A binder that settles on a protein surface has to replace the water there with something better. That is a hard chemical problem when the surface is made largely of glycine, alanine and polar residues, since nonpolar side chains have little to grip and every buried polar group needs a new partner. The target here, a ricin B lectin domain-containing protein from Mortierellaceae fungi, had stretches of just this kind.

The target sequence was: MVKRFPHGQQFQLKLRDENLVIDVKEGSVDGGAEIIVWSNTNGDNQKWTYEDGQIKNVKSGLVLTAGGLSANVNVAQFEGQGSDAQRYDYDDYTISTKEDEDLVLGVKSKAEGATVALVRRDNDDFKQMWEIVAL

The starting design was a 78-residue minibinder: DEELTDEEQLKALEKLLRRVKSEIAMYQWVYKQLEGLGMGGSPEMREVIAELEFLRKREEEVEGLVEEYRERVRRERQ

Folding the sequences together gives this model.
Amino acid sequence: MVKRFPHGQQFQLKLRDENLVIDVKEGSVDGGAEIIVWSNTNGDNQKWTYEDGQIKNVKSGLVLTAGGLSANVNVAQFEGQGSDAQRYDYDDYTISTKEDEDLVLGVKSKAEGATVALVRRDNDDFKQMWEIVAL
Amino acid sequence: DEELTDEEQLKALEKLLRRVKSEIAMYQWVYKQLEGLGMGGSPEMREVIAELEFLRKREEEVEGLVEEYRERVRRERQ
Repeated sequence: MVKRFPHGQQFQLKLRDENLVIDVKEGSVDGGAEIIVWSNTNGDNQKWTYEDGQIKNVKSGLVLTAGGLSANVNVAQFEGQGSDAQRYDYDDYTISTKEDEDLVLGVKSKAEGATVALVRRDNDDFKQMWEIVAL
Repeated sequence: DEELTDEEQLKALEKLLRRVKSEIAMYQWVYKQLEGLGMGGSPEMREVIAELEFLRKREEEVEGLVEEYRERVRRERQ
């Protein structure tokens, strides 16, 4: 069981109890591309590395970027700049921003194609709980 | 006192320009996210607008330097 983001190792981020992983929509390599959940295809657009607090996509080289440090902002990929909107921690199934641990990654539904956003932390909501699947 | 060739300096400036343009694109996207949430009058939006203004001025400055060094490199090749 992976308890922390691994370093120097690729991983997937799987929605807890679902067969859905964090995915760059349509395998895009462009900045601004939407981040969703999708069934596991083993595609490189569903694989991530962790460096300098940033969650970097294997296919694009871009990092998860929140649209601000506020609840309900969407997440996309952009060049890593070390901003507060690009730095995350993992603890107990929760992926939170480093700056505000009550802002966490989640989805509004458990459906394929659902958009990943920052949501307010709710320790009873499985739509904001993720498993690190080391590869 | 590290001396870069004009070609090396041009490459560094072009890399800087690409990063400035990427940062502008990111803040433009942030602007749209906040606008869609009805936060157009928020302190967060004011910070985004200020950052975009700063970055566009920086973009102009770096574009000027890129043009200056393109001229230097062109002269050296003649």

All structures and binding effects described here were predicted by computation, and none was measured. Each mutant carried one substitution in the binder and was compared with the incumbent, the best design up to that point. The starting design, which had no reliably predicted position on the target, was the first incumbent.

The first mutant, M26A, cut a methionine in the binder's first helix back to a methyl group. With no settled complex, the methionine had no known partners. The mutant's affinity probably sank below the incumbent's, and it was set aside. It had no dependable pose either, so contacts could not explain the difference.

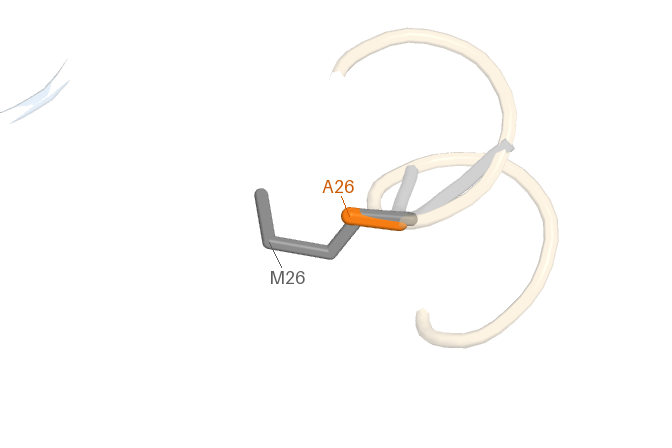
M26A, with the old binder laid onto the new pose and no target residue near enough to draw; close-ups show the old side chain in gray, the new one in orange and target residues in blue. These views use one predicted model apiece and draw its polar contacts as dashes; the text goes by what most predictions agree on, which may be fewer bonds.

W29F exchanged one aromatic residue for a smaller one in the same helix, again at a position with no assignable contacts. With this substitution, predicted affinity rose, and the mutant became the incumbent. A well-defined complex now appeared, with F29 lying against target residues G67, N74, A76 and F78. Glycine and alanine leave room for a ring to approach the backbone, and a neighboring phenylalanine offers it a nonpolar partner. A phenyl ring plausibly fitted a space for which the larger indole was poorly shaped.

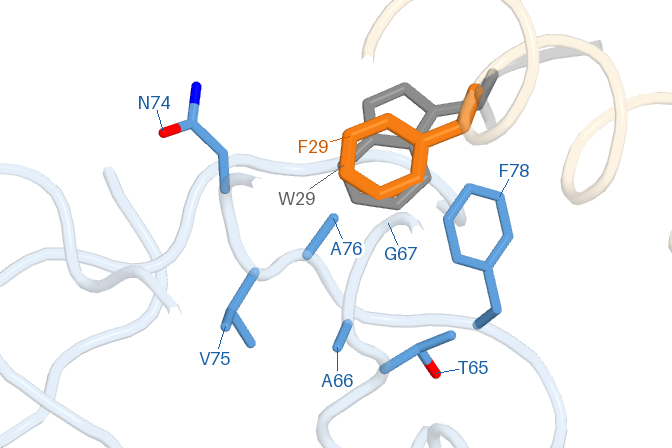
W29F among target residues including G67, N74, A76 and F78.

S22N put an amide in place of a first-helix serine that only grazed the target's E79. The mutant's affinity was estimated to be close to the incumbent's, and serine stayed. The asparagine brushed the target's F78 as well as E79, but such glancing contacts apparently added little.

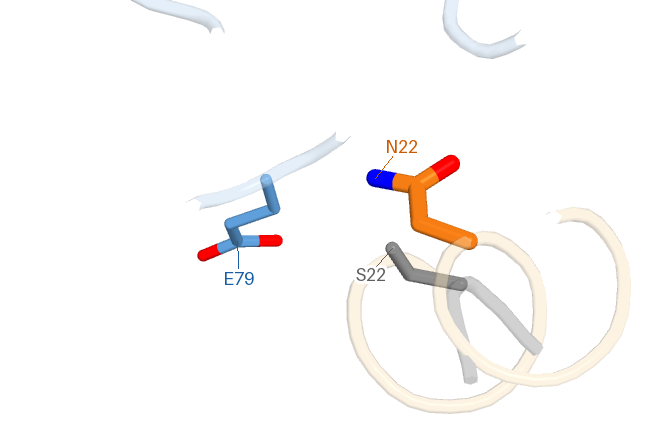
S22N beside target residue E79.

Q33V placed a short, branched hydrocarbon farther along the first helix. The glutamine had rested against target residues G67, V73 and N74 and formed a hydrogen bond to the backbone of N74. The modelled interface came out far worse than the incumbent's, and the substitution was dropped. The binder could no longer be placed with confidence. Valine has neither glutamine's reach nor its amide, so the loss of packing and of the backbone hydrogen bond probably both mattered.

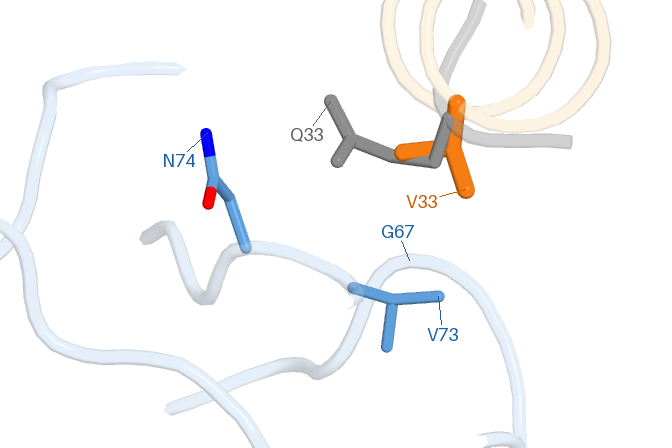
Q33V with target residues G67, V73 and N74.

E23A removed a negative charge from the first helix, where the glutamate made only a faint contact with the target's Q81. The mutant's affinity probably rose above the incumbent's, and it took over, carrying F29 and A23. Alanine touched Q81 just as faintly, so its own contacts did not explain the gain. One possibility was that removing a carboxylate eased repulsion from the target's E79, in the same loop as Q81.

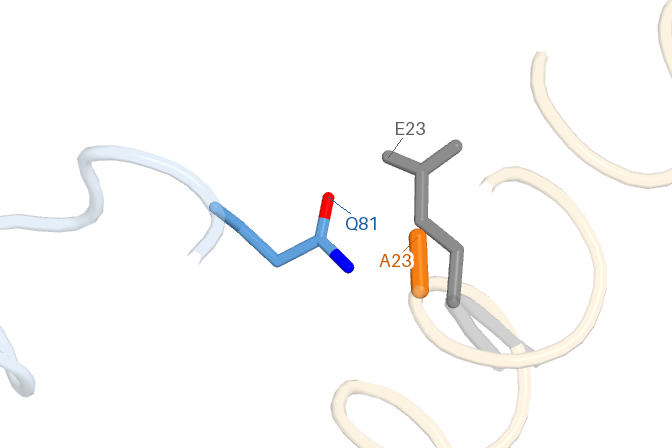
E23A near target residue Q81.

S22N was then tried in this new background, where the serine packed against the target's E79 and hydrogen-bonded to it. Predicted affinity stayed about where it was, and the incumbent was kept. Asparagine reproduced both interactions. A hydroxyl and an amide can each donate a hydrogen bond to a carboxylate, which probably made them interchangeable here.

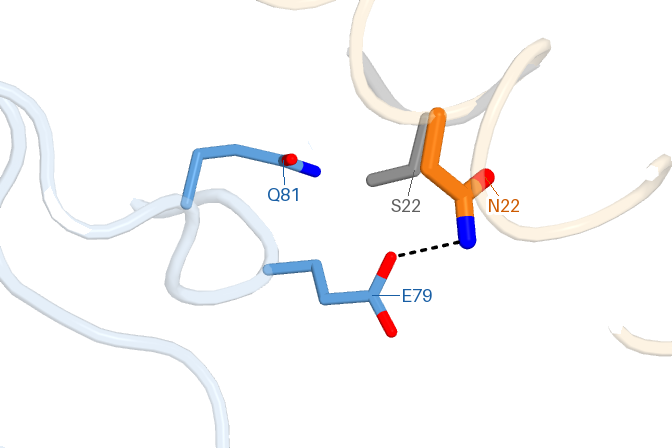
S22N with target residues E79 and Q81.

M26N made a nonpolar position polar. In the incumbent's complex, the methionine lay against target residues T65, F78 and Q81. The mutant's affinity was estimated to be far lower than the incumbent's, and it was discarded. No trustworthy pose remained. Asparagine is shorter than methionine and costly to strip of water, so it was probably a poor replacement beside the target's phenyl ring.

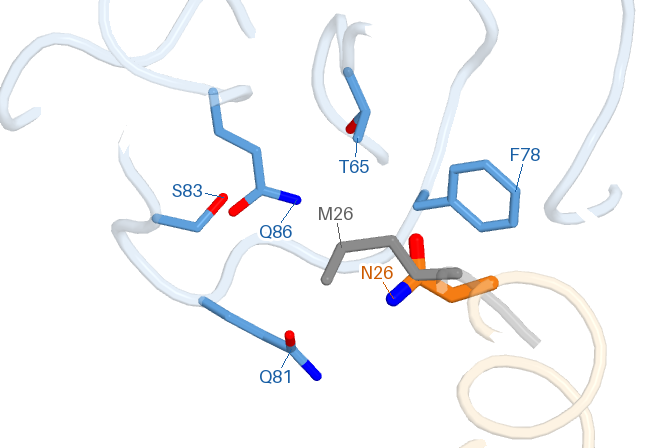
M26N among target residues including T65, F78 and Q81.

F29V replaced the binder's ring, which contacted target residues G67, N74, A76 and F78, with a small aliphatic group. The predicted interface was much poorer than the incumbent's, so F29 remained. The model lost its defined binding position. Valine kept the nonpolar character but was presumably too small to span the same patch.

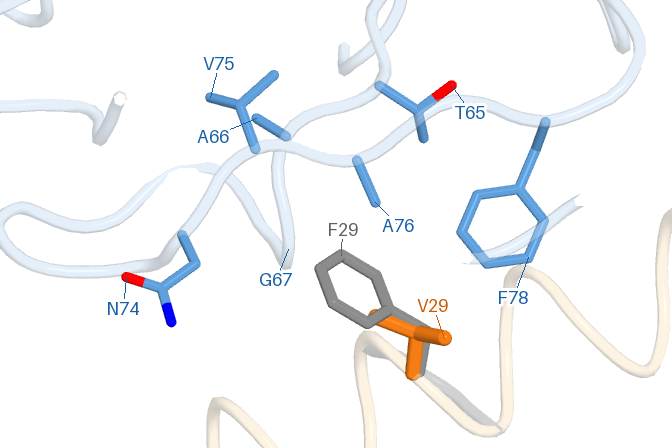
F29V, with the mutant laid onto the earlier design's pose, near target residues including G67, N74, A76 and F78.

A23G removed the methyl group of a binder residue that scarcely reached the target's Q81. The mutant's affinity probably stayed level with the incumbent's, and alanine was retained. Glycine made the same marginal contact. This suggested that the earlier gain had come from losing glutamate more than from anything alanine supplied.

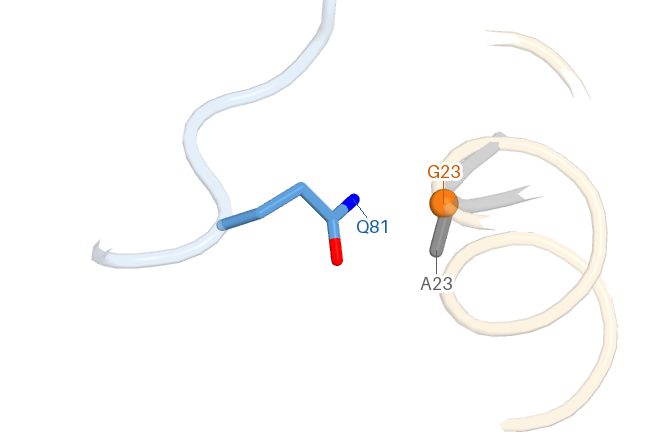
A23G near target residue Q81.

L37F enlarged a first-helix leucine that leaned on the target's N72. With this substitution, predicted affinity fell steeply, and the mutant was rejected. It had no reliable pose to inspect. A rigid ring may have been too bulky against this target loop, although the contacts could not confirm that.

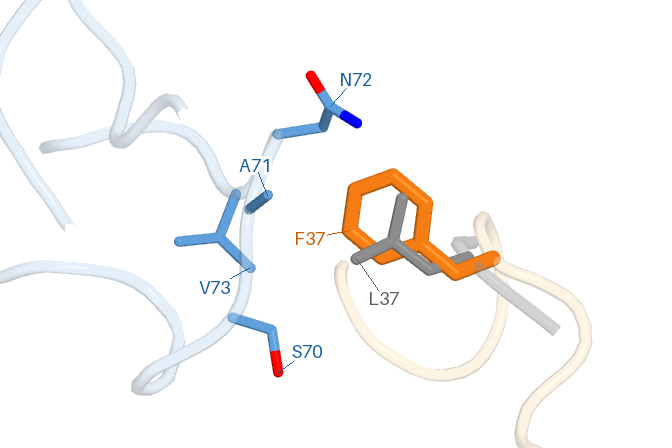
L37F beside the target loop formed by S70, A71, N72 and V73.

M26L offered a nonpolar residue of similar size in place of the methionine touching target residues T65, F78 and Q81. The mutant's affinity was estimated to be far below the incumbent's, so methionine stayed. Leucine kept only the contact with F78, and the binder's L37 also lost its contact with the target's N72. Leucine branches where methionine continues as a slender chain. The likely lesson was that hydrophobicity alone did not suffice, and that a poor fit at one position could disturb packing three helical turns away.

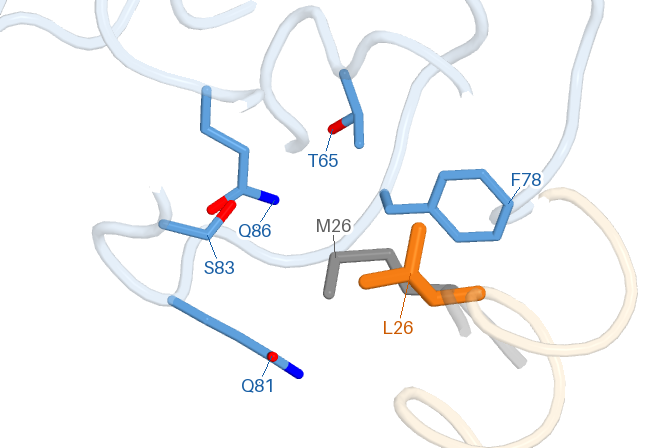
M26L among target residues including T65, F78 and Q81.

V30Y introduced a large aromatic residue into the first helix, where valine sat against the target's G67. The modelled interface was worse than the incumbent's, and the substitution was not kept. Tyrosine still packed only on G67. Its extra bulk found no new partner, and its stiff ring may have been awkward so close to the target's backbone.

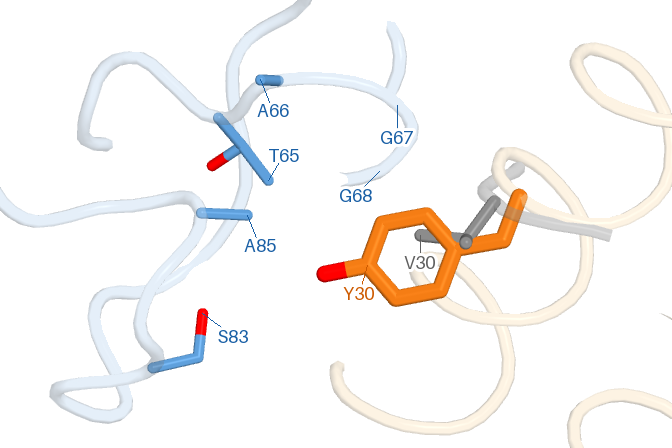
V30Y near target residues including A66, G67 and G68.

F29L tested a larger aliphatic residue than valine in place of the ring on target residues G67, N74, A76 and F78. The mutant's affinity probably sank far below the incumbent's, and it was discarded. Once again the binder had no convincing placement. Since tryptophan, valine and leucine had all left the pose uncertain, this patch seemed to require both the flatness and the size of a phenyl ring.

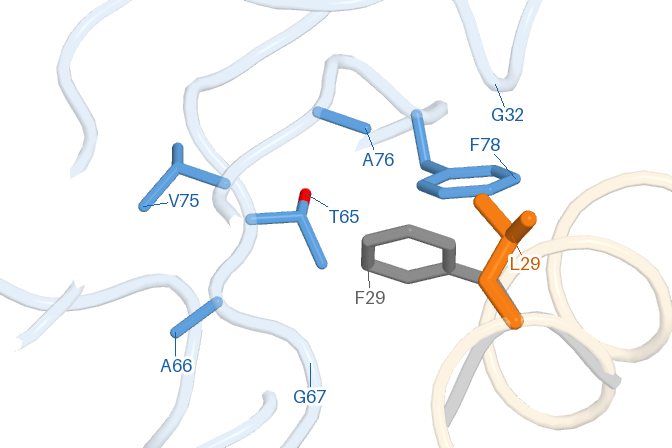
F29L, with the mutant laid onto the earlier design's pose, near target residues including G67, A76 and F78.

P43R changed a proline in the binder's second helix that had no persistent contact with the target. Predicted affinity rose, and R43 joined F29 and A23 in the incumbent. The arginine made no lasting contact either, but the adjacent binder residue, E44, gained hydrogen bonds to the target's S70 and to the backbone of its L69. The benefit thus appeared to be indirect. Proline restricts the backbone, and replacing it may have let the start of this helix adjust enough to present E44 to the target loop.

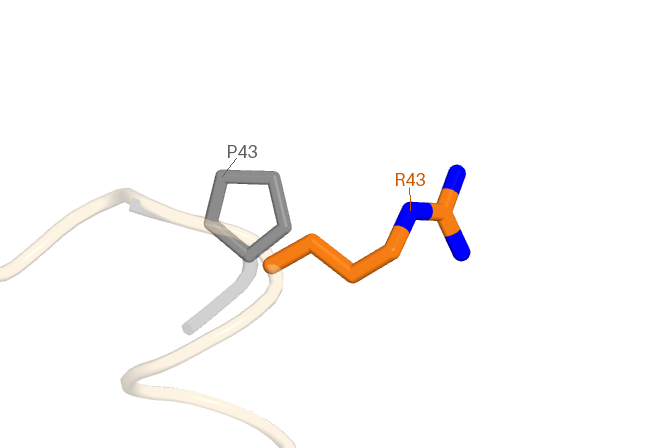
P43R, with no target residue near enough to draw.

A25W put the largest side chain at a first-helix position where alanine just brushed the target's F78. The mutant's affinity was estimated to be much lower than the incumbent's, and alanine stayed. Tryptophan did pack against target residues G31 and F78, but both hydrogen bonds from the binder's E44 disappeared. The added bulk probably shifted the binder, gaining local contact at the expense of the fit elsewhere.

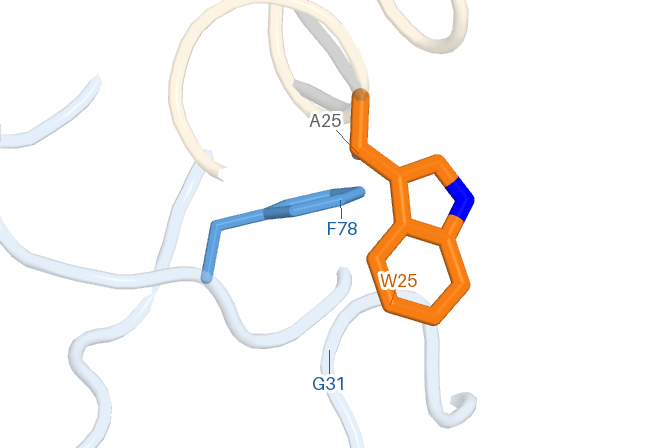
A25W with target residues G31 and F78.

V30M exchanged the binder's valine on target residue G67 for a longer, unbranched side chain. The predicted interface was better than the incumbent's, and M30 was carried forward. Methionine had the same partner, G67, so the contacts alone did not account for the improvement. Its flexible chain may have settled over the glycine more closely than valine or tyrosine could, and it also suits a helix better than valine does.

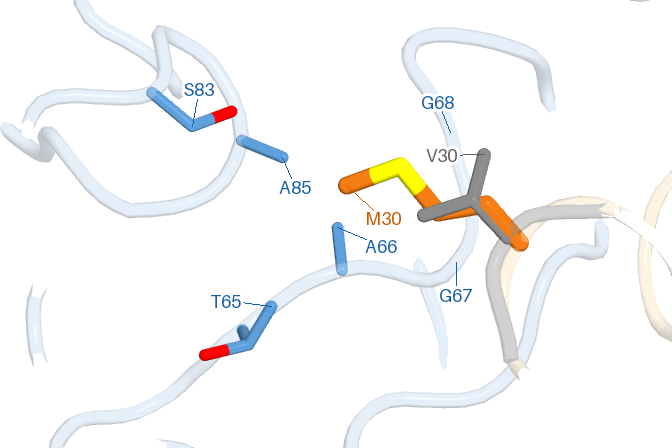
V30M near target residues including A66, G67 and G68.

M30N replaced that methionine, which packed on the target's G67, with a short polar residue. The mutant's affinity probably dropped below the incumbent's, and methionine was kept. Asparagine still packed on G67 and added a hydrogen bond to its backbone, yet the binder's E44 lost its bonds to target residues L69 and S70. The new bond apparently did not repay those losses and the cost of taking an amide out of water.

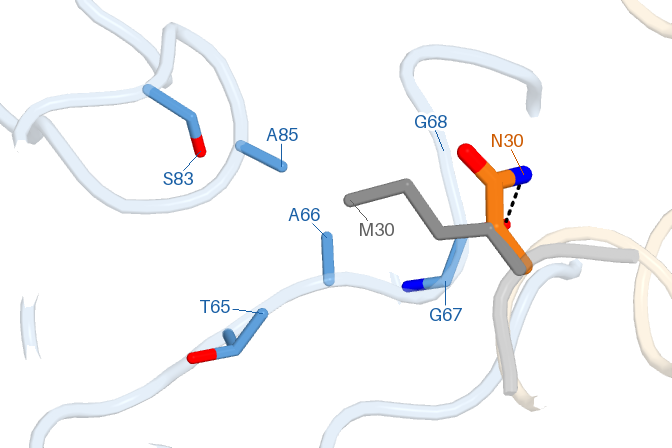
M30N near target residues including A66, G67 and G68.

M26Y set an aromatic ring where the binder's methionine met target residues T65, F78 and Q81. Predicted affinity fell sharply, and the incumbent stood. Tyrosine kept all three partners and also packed against and hydrogen-bonded to the target's S83, so the contacts did not explain the loss. With alanine, asparagine and leucine also ranking below methionine, the position seemed to favor a long, pliable, nonpolar chain.

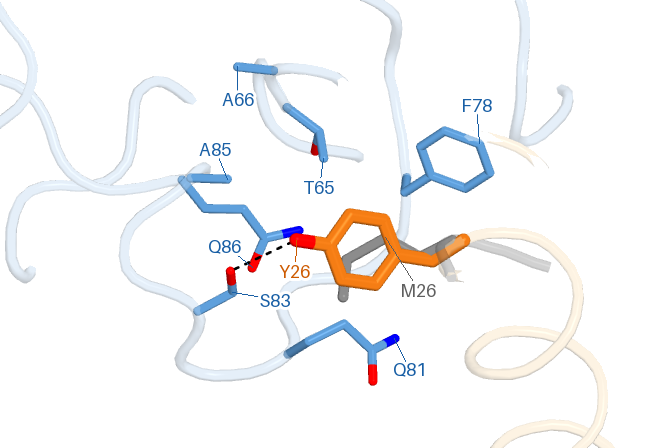
M26Y among target residues including T65, F78, Q81 and S83.

The best design overall combined E23A, W29F, V30M and P43R. It was predicted to bind far better than the starting design, and its modelled interface was a confident one.

Its sequence was: DEELTDEEQLKALEKLLRRVKSAIAMYQFMYKQLEGLGMGGSREMREVIAELEFLRKREEEVEGLVEEYRERVRRERQ

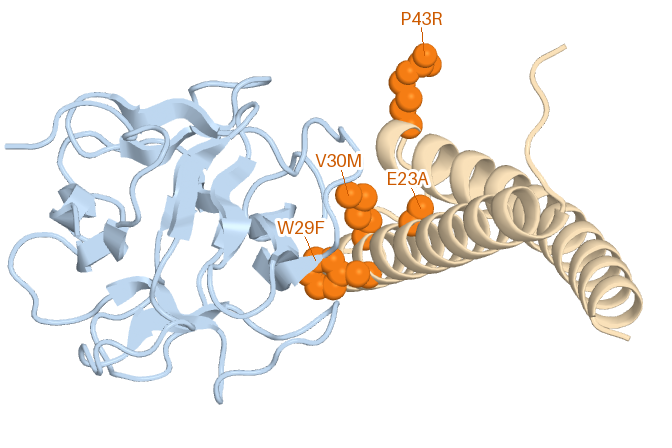
The whole final complex, with the target in pale blue, the binder in pale orange and the side chains that differ from the start as orange spheres.

The predictions favored a binder that laid one helix across the target's G67 and F78 with closely fitted side chains. At its center they favored phenylalanine at binder position 29, flexible methionines at 26 and 30, and glutamine at 33 to reach the backbone of the target's N74. Toward the edges, they favored a small hydrogen-bond donor at 22 for the target's E79, a small uncharged residue at 23, and leucine at 37 against the target's N72. The binder's M39 packed on the target's S70 and its E44 bonded to the target's L69 and S70, though neither was substituted. The E44 bonds appeared when arginine replaced proline at 43.

The predictions disfavored glutamate at binder position 23, large rings at 25, 26, 30 and 37, asparagine in place of either central methionine, and branched aliphatic residues at 26, 29 and 33. Extra contacts were no guarantee of better predicted binding, particularly when they came at the cost of interactions elsewhere in the interface.